# Side-chain edits in a nanobody modelled against an Erysipelothrix Ig-like domain

The starting design was a 120-residue nanobody (VHH) that sat with all three CDR loops against its target, an Ig-like domain-containing protein from an Erysipelothrix species. All structures and outcomes here were computed, and none was confirmed by experiment.

Target sequence, possibly a single domain of the protein: MRYPNPTVTVDKVENPTKIEATPAIAESSLKWVIKSGTTDIKSGTGSIITEDLKGLADGSYTVVFTERSPRGFNQRCSERFYSESTD

Starting nanobody, numbered sequentially rather than by an antibody scheme: QVQLQESGGGLVQPGGSLRLSCAASGLTLSDNAMSWYRQAPGKERELVATTFSGISRTQYADSVKGRFTISRDNAKNTVSLQMNSLKPEDTAVYYCNLREYGPLRSKRYWGQGTQVTVSS

Structure prediction before any mutation:
């Protein structure tokens, strides 16, 4: 039987100020990567991204969270978002 | 090349309704957003509503929530703005905007605008 995947939400699809993952497994750890195309732009740990959303170039992005359970299972979730400066 | 064709502006009494339309052609990227902005005389242009390609999410300015509805026909790349319960403060030029998103880059396109006037 497989565990459900974690989930991720963005507060806004364009210019999010907060991205938050909800782990599916108790006592798990979360790591994240923000990608543009195939390029890793930023990475970190934890379930919440706020300050690292600042300073992103315009364009499309994918955030990927990887949840690692205490027993070593890995599960992933991802979400798309966009950055668009004014002017 | 990308072209935006706007329609639907006009003069209406307070409490009335209008429906704006904007058709986009020549798009080169599947990830995009279409928005309506408005600019009243002497004011900065403000975002009114946004819808995204392939994503069932919409965003509204607080001042229009519950009165305006944005909708999108992805097959025709056409966005509409249904404006109900119109007020004099809704008077502005309304602009269609398209943003195409790529990796580390976006492109932005504007329509020429359509005048909406809410007056007795």
């Amino acid at each position: 039987m497989r565990y459900p995947n974690p989930t991720v939400t963005v507060d806004k699809v364009e210019n999010p100020t907060k991205i938050e993952a909800t782990p599916a497994i108790a006592e798990s750890s979360l790591k994240w990567v923000i990608k543009s195309g195939t390029t890793d732009i930023k990475s970190g740990t934890g379930s919440i991204i706020t300050e690292d959303l600042k300073g992103l170039a315009d364009g499309s992005y994918t955030v990927v969270f990887t949840e690692r359970s205490p027993r070593g299972f890995n599960q992933r979730c991802s979400e798309r978002f966009y950055s668009e400066s004014t002017d | 090349q990308v072209q935006l064709q706007e329609s639907g502006g006009g003069l209406v009494q307070p409490g009335g309704s209008l429906r704006l339309s904007c058709a986009a052609s020549g798009l080169t990227l599947s990830d995009n957003a279409m928005s309506w902005y408005r600019q009243a005389p002497g004011k900065e242009r403000e975002l009114v509503a946004t819808t995204f390609s392939g994503i069932s999410r919409t965003q509204y300015a607080d001042s229009v929530k519950g009165r305006f509805t944005i909708s999108r026909d992805n097959a025709k790349n056409t966005v509409s703005l249904q404006m109900n319960s119109l007020k004099p403060e809704d008077t502005a030029v309304y602009y269609c905007n398209l943003r195409e998103y790529g990796p580390l880059r976006s492109k932005r396109y504007w329509g020429q605008g359509t005048q909406v006037t809410v007056s007795s």

In CDR1, Asp31 met target Arg80 and Tyr82. In CDR2, Phe52, Ile55 and Arg57 gathered around target Val13. CDR3 spanned Arg99 to Arg108 at the interface, pairing those arginines with target Glu14 and Glu84, respectively, and making backbone hydrogen bonds to target Ser36, Asp58 and Ser60 in between. Each variant was built from and compared with the current lead, initially this design. Edits always refer to the nanobody.

## Around target Val13 and Glu14

R99S+S106E altered two CDR3 residues. Arg99 had formed a salt bridge with target Glu14 and packed against Glu84, while Ser106 had hydrogen-bonded to that same Glu84. The variant severely underperformed in silico, and no reliable binding pose emerged. Removing a positive charge and adding a negative one beside two target glutamates plausibly made the surfaces repel.

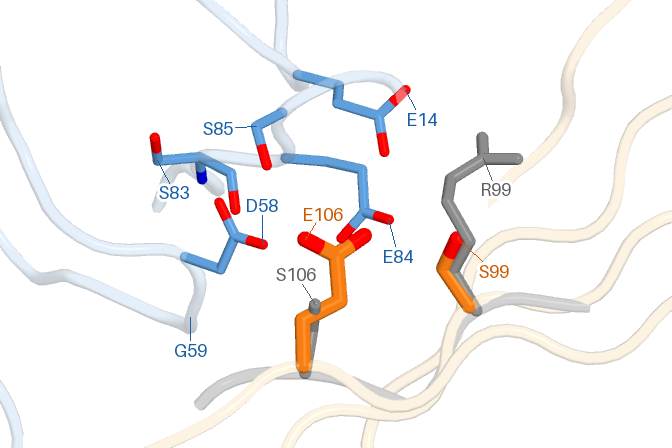
R99S+S106E laid onto the earlier design's pose near target Glu14 and Glu84, with old side chains gray, new ones orange and target residues blue. Throughout, dashed lines are the polar contacts of just the one model drawn; only those that persist from model to model count as bonds in the text.

R57Y+R99G replaced Arg57, which hydrogen-bonded to the backbone of target Val10 and lay against Val13, along with the salt-bridging Arg99. The pair was predicted to destabilize the complex, and the nanobody's placement became uncertain. Glycine cannot pair with a carboxylate as arginine does, and tyrosine may have been too rigid to reach the target backbone.

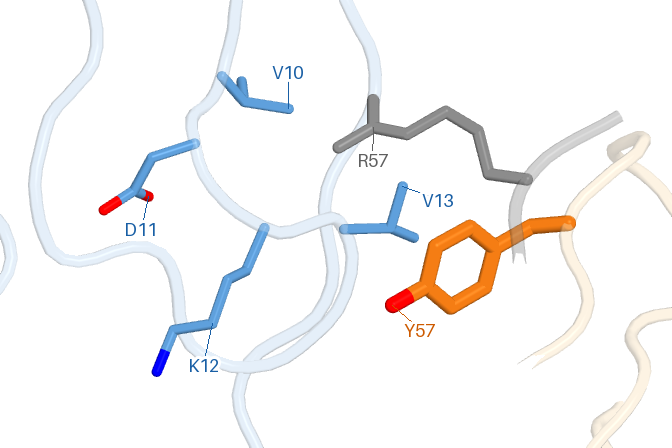
R57Y beside target Val10, Asp11, Lys12 and Val13.

I55V+Q59E changed two CDR2 positions. Ile55 had packed against target Val13 and Tyr82, whereas Gln59 had only brushed target residues 12–14. This variant outperformed the starting design in silico and became the current lead. Val55 kept only the Val13 contact, Glu59 hydrogen-bonded to the backbone of Val13, and nanobody Asp31 gained a bond to target Ser60. The added polar contacts may have outweighed the lost packing, although neither edit was tested alone.

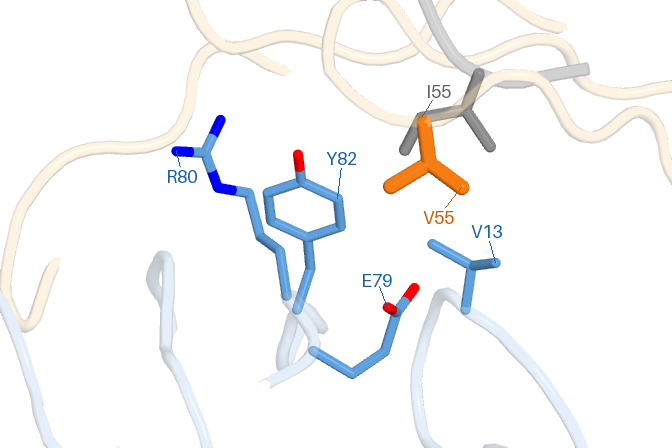
I55V near target Val13, Arg80 and Tyr82.

E59G+Y101I removed that new glutamate together with Tyr101, which hydrogen-bonded to target Glu14 and rested on target Gly59, Ser60 and Tyr82. Strong destabilization was predicted, with no dependable pose. Neither replacement has a side chain that can hydrogen-bond, and isoleucine probably could not cover the surface occupied by the ring.

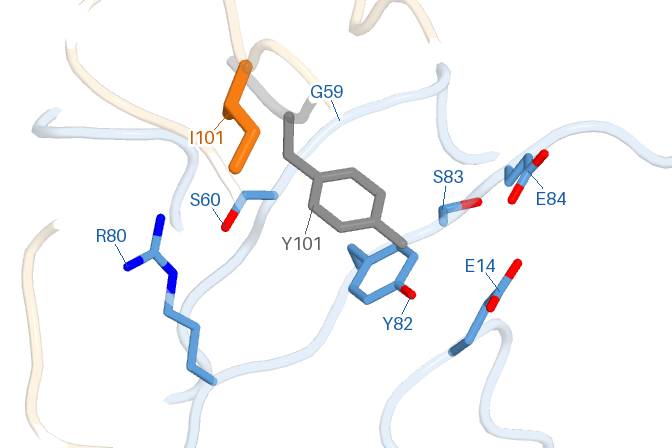
Y101I among target Glu14, Gly59, Ser60 and Tyr82.

## Target Ser60 and the flanking charges

In D31T+L104P, the outgoing Asp31 had a salt bridge to target Arg80 and hydrogen bonds to Ser60 and Tyr82. Leu104 had packed against target Ser36 and Tyr61 and bonded to Ser36 through its backbone. The variant underperformed the current lead in silico. Thr31 merely packed on Tyr82, Pro104 grazed target Asp58, and CDR3 lost its backbone bonds to Ser60 and Asp58. Nanobody Gly54 gained bonds to target Arg80 and Tyr82, apparently too little to offset the missing charge and a proline that may have distorted the loop.

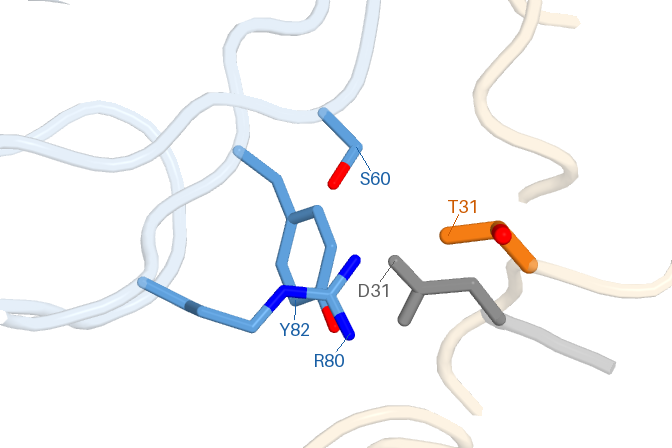
D31T beside target Ser60, Arg80 and Tyr82.

G102L+R108S involved Gly102, paired backbone to backbone with target Ser60, and Arg108, which formed a salt bridge with target Glu84, hydrogen-bonded to Ser85 and packed against Asp87. Predicted stability was essentially unchanged, and the lead was retained. Leu102 touched the target only lightly, Ser108 made no lasting contact, and the bonds from Asp31 to target Ser60 and from Leu104 to target Ser36 disappeared. These losses did not explain the neutral outcome, but Arg108 appeared dispensable in this setting.

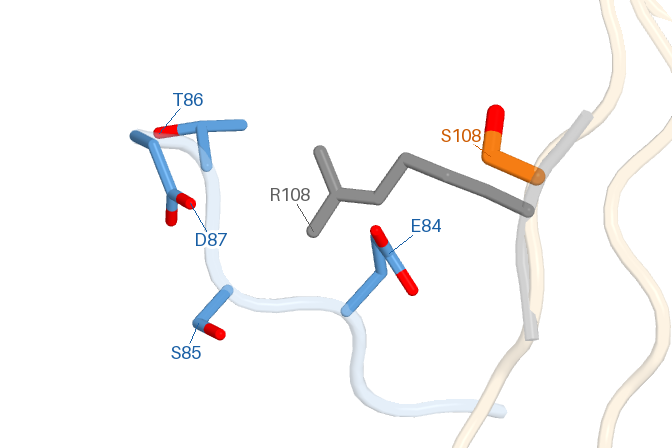
R108S beside target Glu84, Ser85, Thr86 and Asp87.

E59Q+Y101R exchanged Glu59, bonded to the target Val13 backbone, and Tyr101, which linked target Glu14 with the surface around Tyr82. In silico the variant fell far below the current lead and found no convincing pose. Because the starting design had docked with Gln59, losing the tyrosine was the likelier cause. Arginine might complement Glu14 in charge, but it lacks the aromatic ring and would also lie near target Arg80.

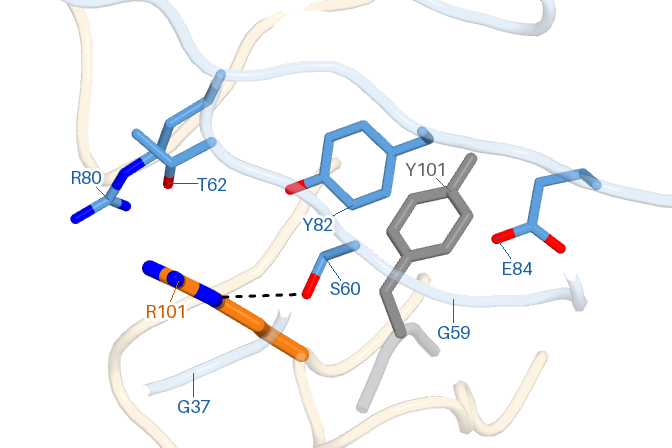
Y101R near target Gly59, Ser60, Arg80 and Tyr82.

V55M+G102L enlarged Val55, which touched only target Val13, and Gly102, the backbone partner of target Ser60. The combination was predicted to stabilize the complex and was carried forward. Met55 reached across target Val13, Arg80 and Tyr82, while Leu102 kept the backbone pairing and bonded further to Ser60. Nanobody Pro103 and Leu104 gained packing on target Gly37 and Ile41, respectively, though Asp31 lost its Ser60 bond. Methionine's flexible, nonpolar chain plausibly filled the space better than valine, but its contribution was not isolated.

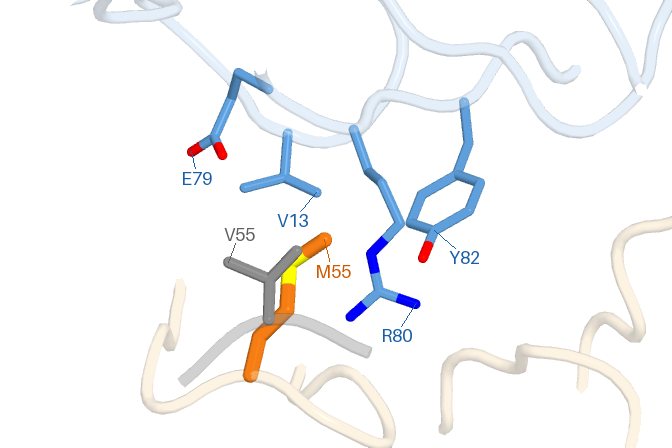
V55M among target Val13, Glu79, Arg80 and Tyr82.

E59M+R99K replaced Glu59, the hydrogen-bond partner of target Val13, and Arg99, the salt-bridge partner of target Glu14. The prediction was a greatly destabilized complex without a well-defined pose. Lysine preserved the charge, so either arginine's broad guanidinium group mattered, or the loss of a polar side chain at position 59 did, or both.

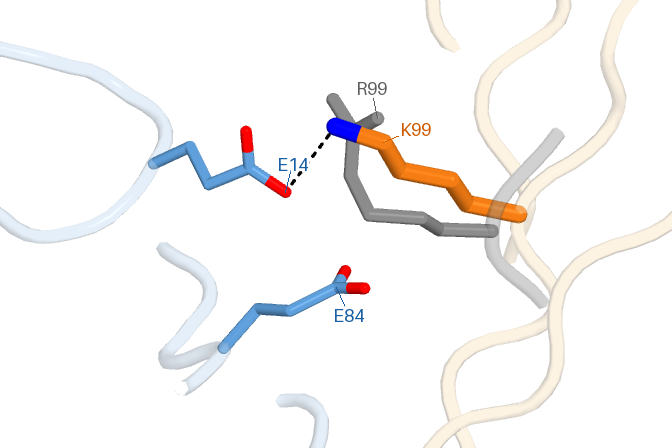
R99K near target Glu14 and Glu84.

## Nanobody Phe52 and the CDR3 tip

F52M+R108D changed Phe52, which packed against target Val13, Glu14 and Tyr82, and Arg108, which engaged target Glu84 and Ser85. The variant underperformed by a wide margin in silico and could not be placed with confidence. Since serine had been tolerated at position 108, the missing arginine alone seemed an insufficient explanation. Repulsion between aspartate and Glu84, or loss of the Phe52 ring, was more plausible.

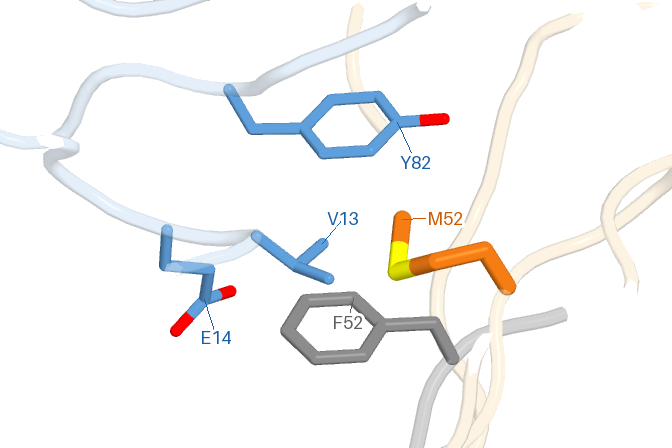
F52M against target Val13, Glu14 and Tyr82.

F52N+L104K substituted the same phenylalanine along with Leu104, which by then lay against target Ser36, Ile41 and Tyr61. A large loss of stability was predicted, and the pose was again unresolved. Both edits put polar groups where nonpolar side chains had packed, which probably made these surfaces costlier to bury.

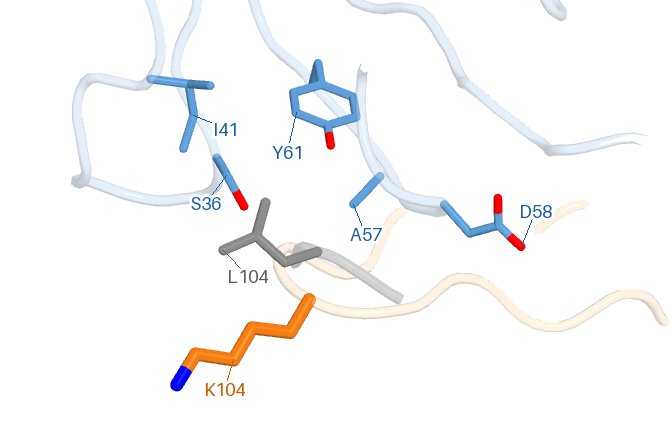
L104K near target Ser36, Ile41 and Tyr61.

D31Q+L104H took out Asp31, paired with target Arg80 and Tyr82, and Leu104 from its site beside target Ile41. The current lead outperformed this variant in silico. Gln31 still bonded to and packed on Tyr82 but had no salt bridge, and His104 only skimmed target Ser36 and Asp58. Nanobody Pro103 gained a backbone bond to Ser36 while losing its packing on Gly37. The result suggested a need for negative charge at 31, leucine's fit at 104, or both.

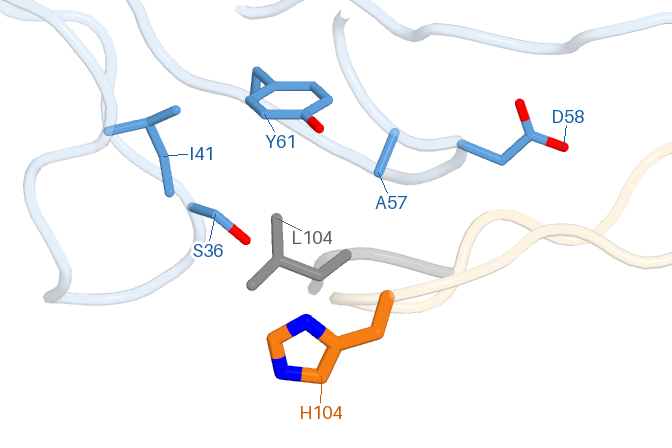
L104H near target Ser36, Ile41, Asp58 and Tyr61.

Y101W+L102E altered adjacent residues: Tyr101, which touched target Glu14, Gly59, Ser60 and Tyr82, and Leu102, whose backbone bonded to Ser60. Modelling indicated severe destabilization and gave no trustworthy pose. Tryptophan is aromatic but bulkier and lacks the hydroxyl, while glutamate may have been unfavorable near an already acidic target surface.

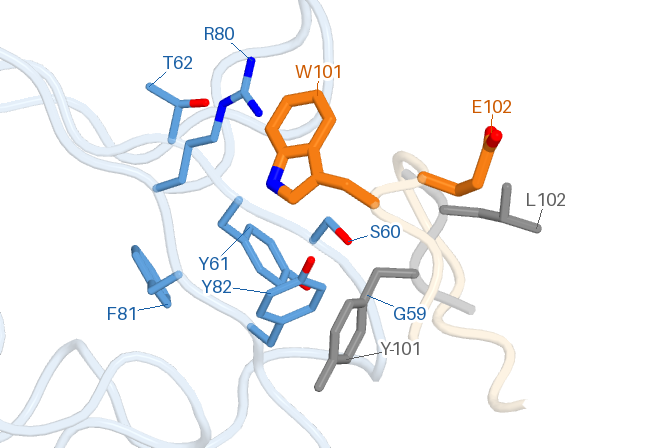
Y101W+L102E near target Gly59, Ser60, Tyr61 and Tyr82.

F52Y+L104Y placed tyrosines at Phe52, on target Val13, Glu14 and Tyr82, and at Leu104, on target Ser36, Ile41 and Tyr61. The variant did far worse than the current lead in silico. Tyr52 lost the Glu14 contact, Tyr104 had only glancing contact with Ser36 and Asp58, and nanobody Ser106 no longer bonded to target Glu84. The larger side chains may have fitted poorly and shifted CDR3.

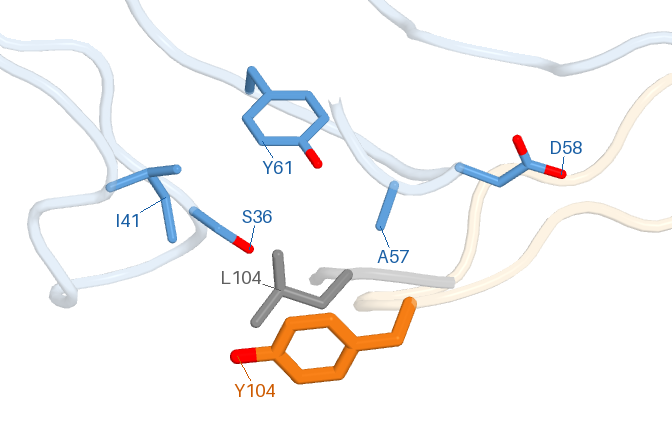
L104Y near target Ser36, Ile41, Asp58 and Tyr61.

F52Y+L102G combined the same edit of Phe52 with a return to glycine at Leu102, the partner of target Ser60. This pair too was predicted to destabilize the complex greatly. Tyr52 again missed target Glu14, Gly102 lost the Ser60 bonds, and Leu104 came away from target Ser36. Glycine had supported the Ser60 pairing in earlier leads, so suspicion fell on the added hydroxyl at 52, although a more flexible loop could have contributed.

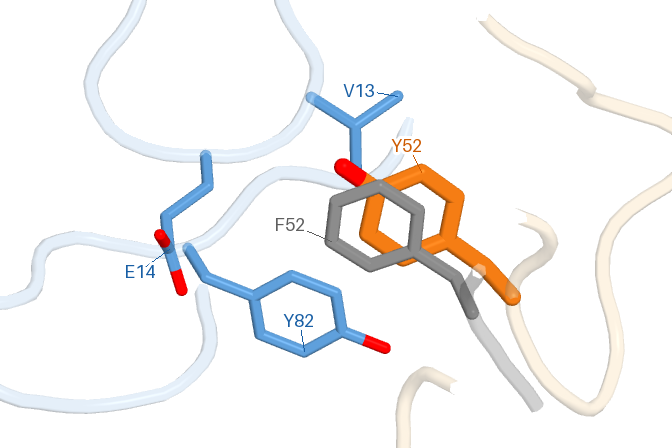
F52Y against target Val13, Glu14 and Tyr82.

## CDR3 along the target backbone

L104V+R105Q shortened Leu104, seated on target Ser36, Ile41 and Tyr61, and replaced Arg105, whose backbone paired with that of target Asp58. The variant underperformed heavily in silico. Both new residues made only faint contact with Asp58, and nanobody Leu102 lost its bonds to target Ser60. Valine may have been too short to anchor the loop, and removing a positive charge near Asp58 may also have hurt.

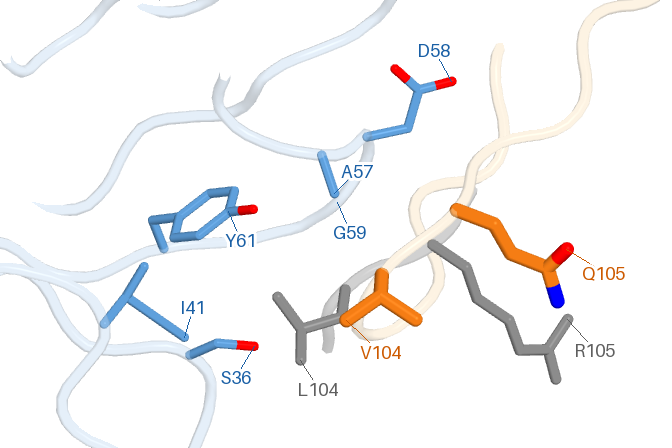
L104V+R105Q near target Ser36, Ile41, Asp58 and Tyr61.

L102I+R108L exchanged Leu102, bonded to target Ser60, and Arg108, paired with target Glu84 and Ser85. The complex was predicted to be much less stable, and no clear pose was obtained. Isoleucine branches close to the backbone and might have hindered pairing with Ser60. Leucine at 108, unlike the tolerated serine, would have set a nonpolar group against a polar, acidic loop.

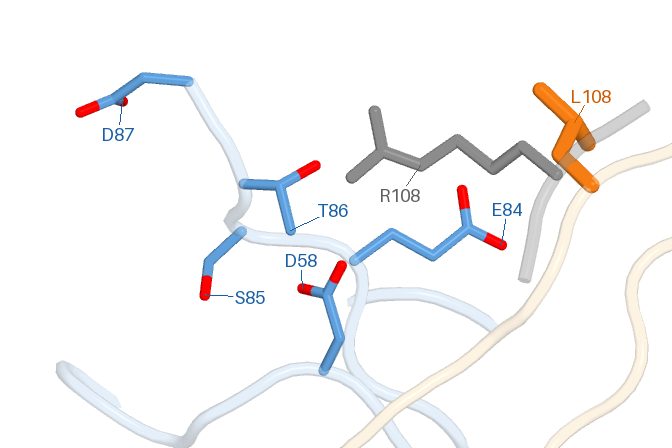
R108L near target Asp58, Glu84, Ser85 and Asp87.

G54L+L102S changed Gly54, whose backbone hydrogen-bonded to target Arg80 in the current lead, and Leu102, whose backbone bonded to target Ser60. The variant outperformed the lead in silico and replaced it. Ser102 preserved the Ser60 bonds, while Leu54 only brushed target Arg80 and Tyr82. Nanobody Glu59, Tyr101 and Pro103 gained packing on target Val13, Glu84 and Ser36, respectively, but Met55 left Tyr82 and Tyr101 left Ser60. The edited residues' own contacts did not explain the gain, which may have reflected a small resettling of the loops.

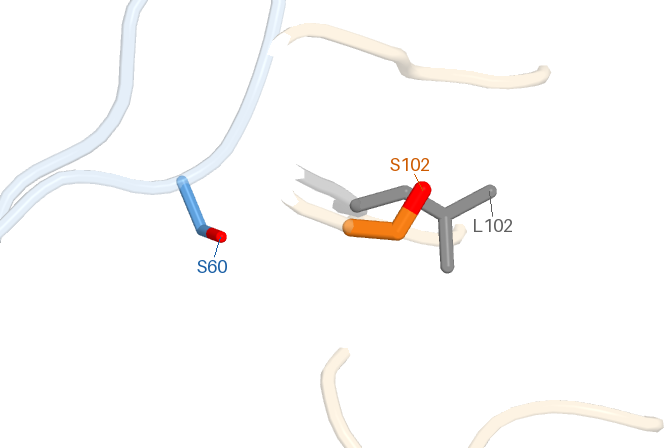
L102S beside target Ser60.

## What the predictions favored

That last variant was the best overall, with a confidently modelled interface and a large predicted stabilization over the start. Its net edits were G54L+I55M+Q59E+G102S.

Final sequence: QVQLQESGGGLVQPGGSLRLSCAASGLTLSDNAMSWYRQAPGKERELVATTFSLMSRTEYADSVKGRFTISRDNAKNTVSLQMNSLKPEDTAVYYCNLREYSPLRSKRYWGQGTQVTVSS

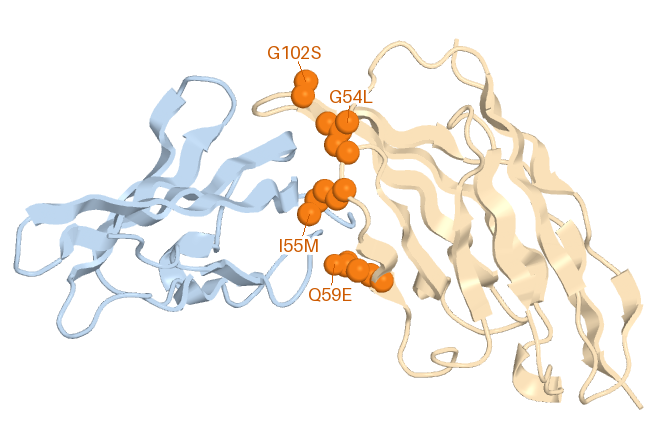
The whole final complex, with the target pale blue, the nanobody pale orange and side chains that differ from the start shown as orange spheres.

Because edits came in pairs, each positional preference remained an inference. The predictions favored nonpolar cover over target Val13 and Tyr82, supplied by nanobody Phe52 and, toward Arg80, a flexible Met55. They favored Tyr101 for combining ring packing with a hydrogen bond to target Glu14, and Leu104 for its fit against target Ser36, Ile41 and Tyr61. Every variant that replaced Phe52, Tyr101 or Leu104 underperformed, even with chemically similar residues.

Around these, the models favored complementary charges: Asp31 opposite target Arg80, Arg99 opposite target Glu14 and, less strictly, Arg108 opposite target Glu84. Arg57 and Glu59 suited the exposed target backbone from Val10 to Val13. CDR3 did best when its backbone stayed bonded to target Ser36, Asp58 and Ser60, which glycine, leucine and serine at 102 could each allow, with serine in the best design. The predictions argued against acidic residues facing target Glu84, polar replacements at the nonpolar anchors, and edits that pulled CDR3 away from the Ser60 strand.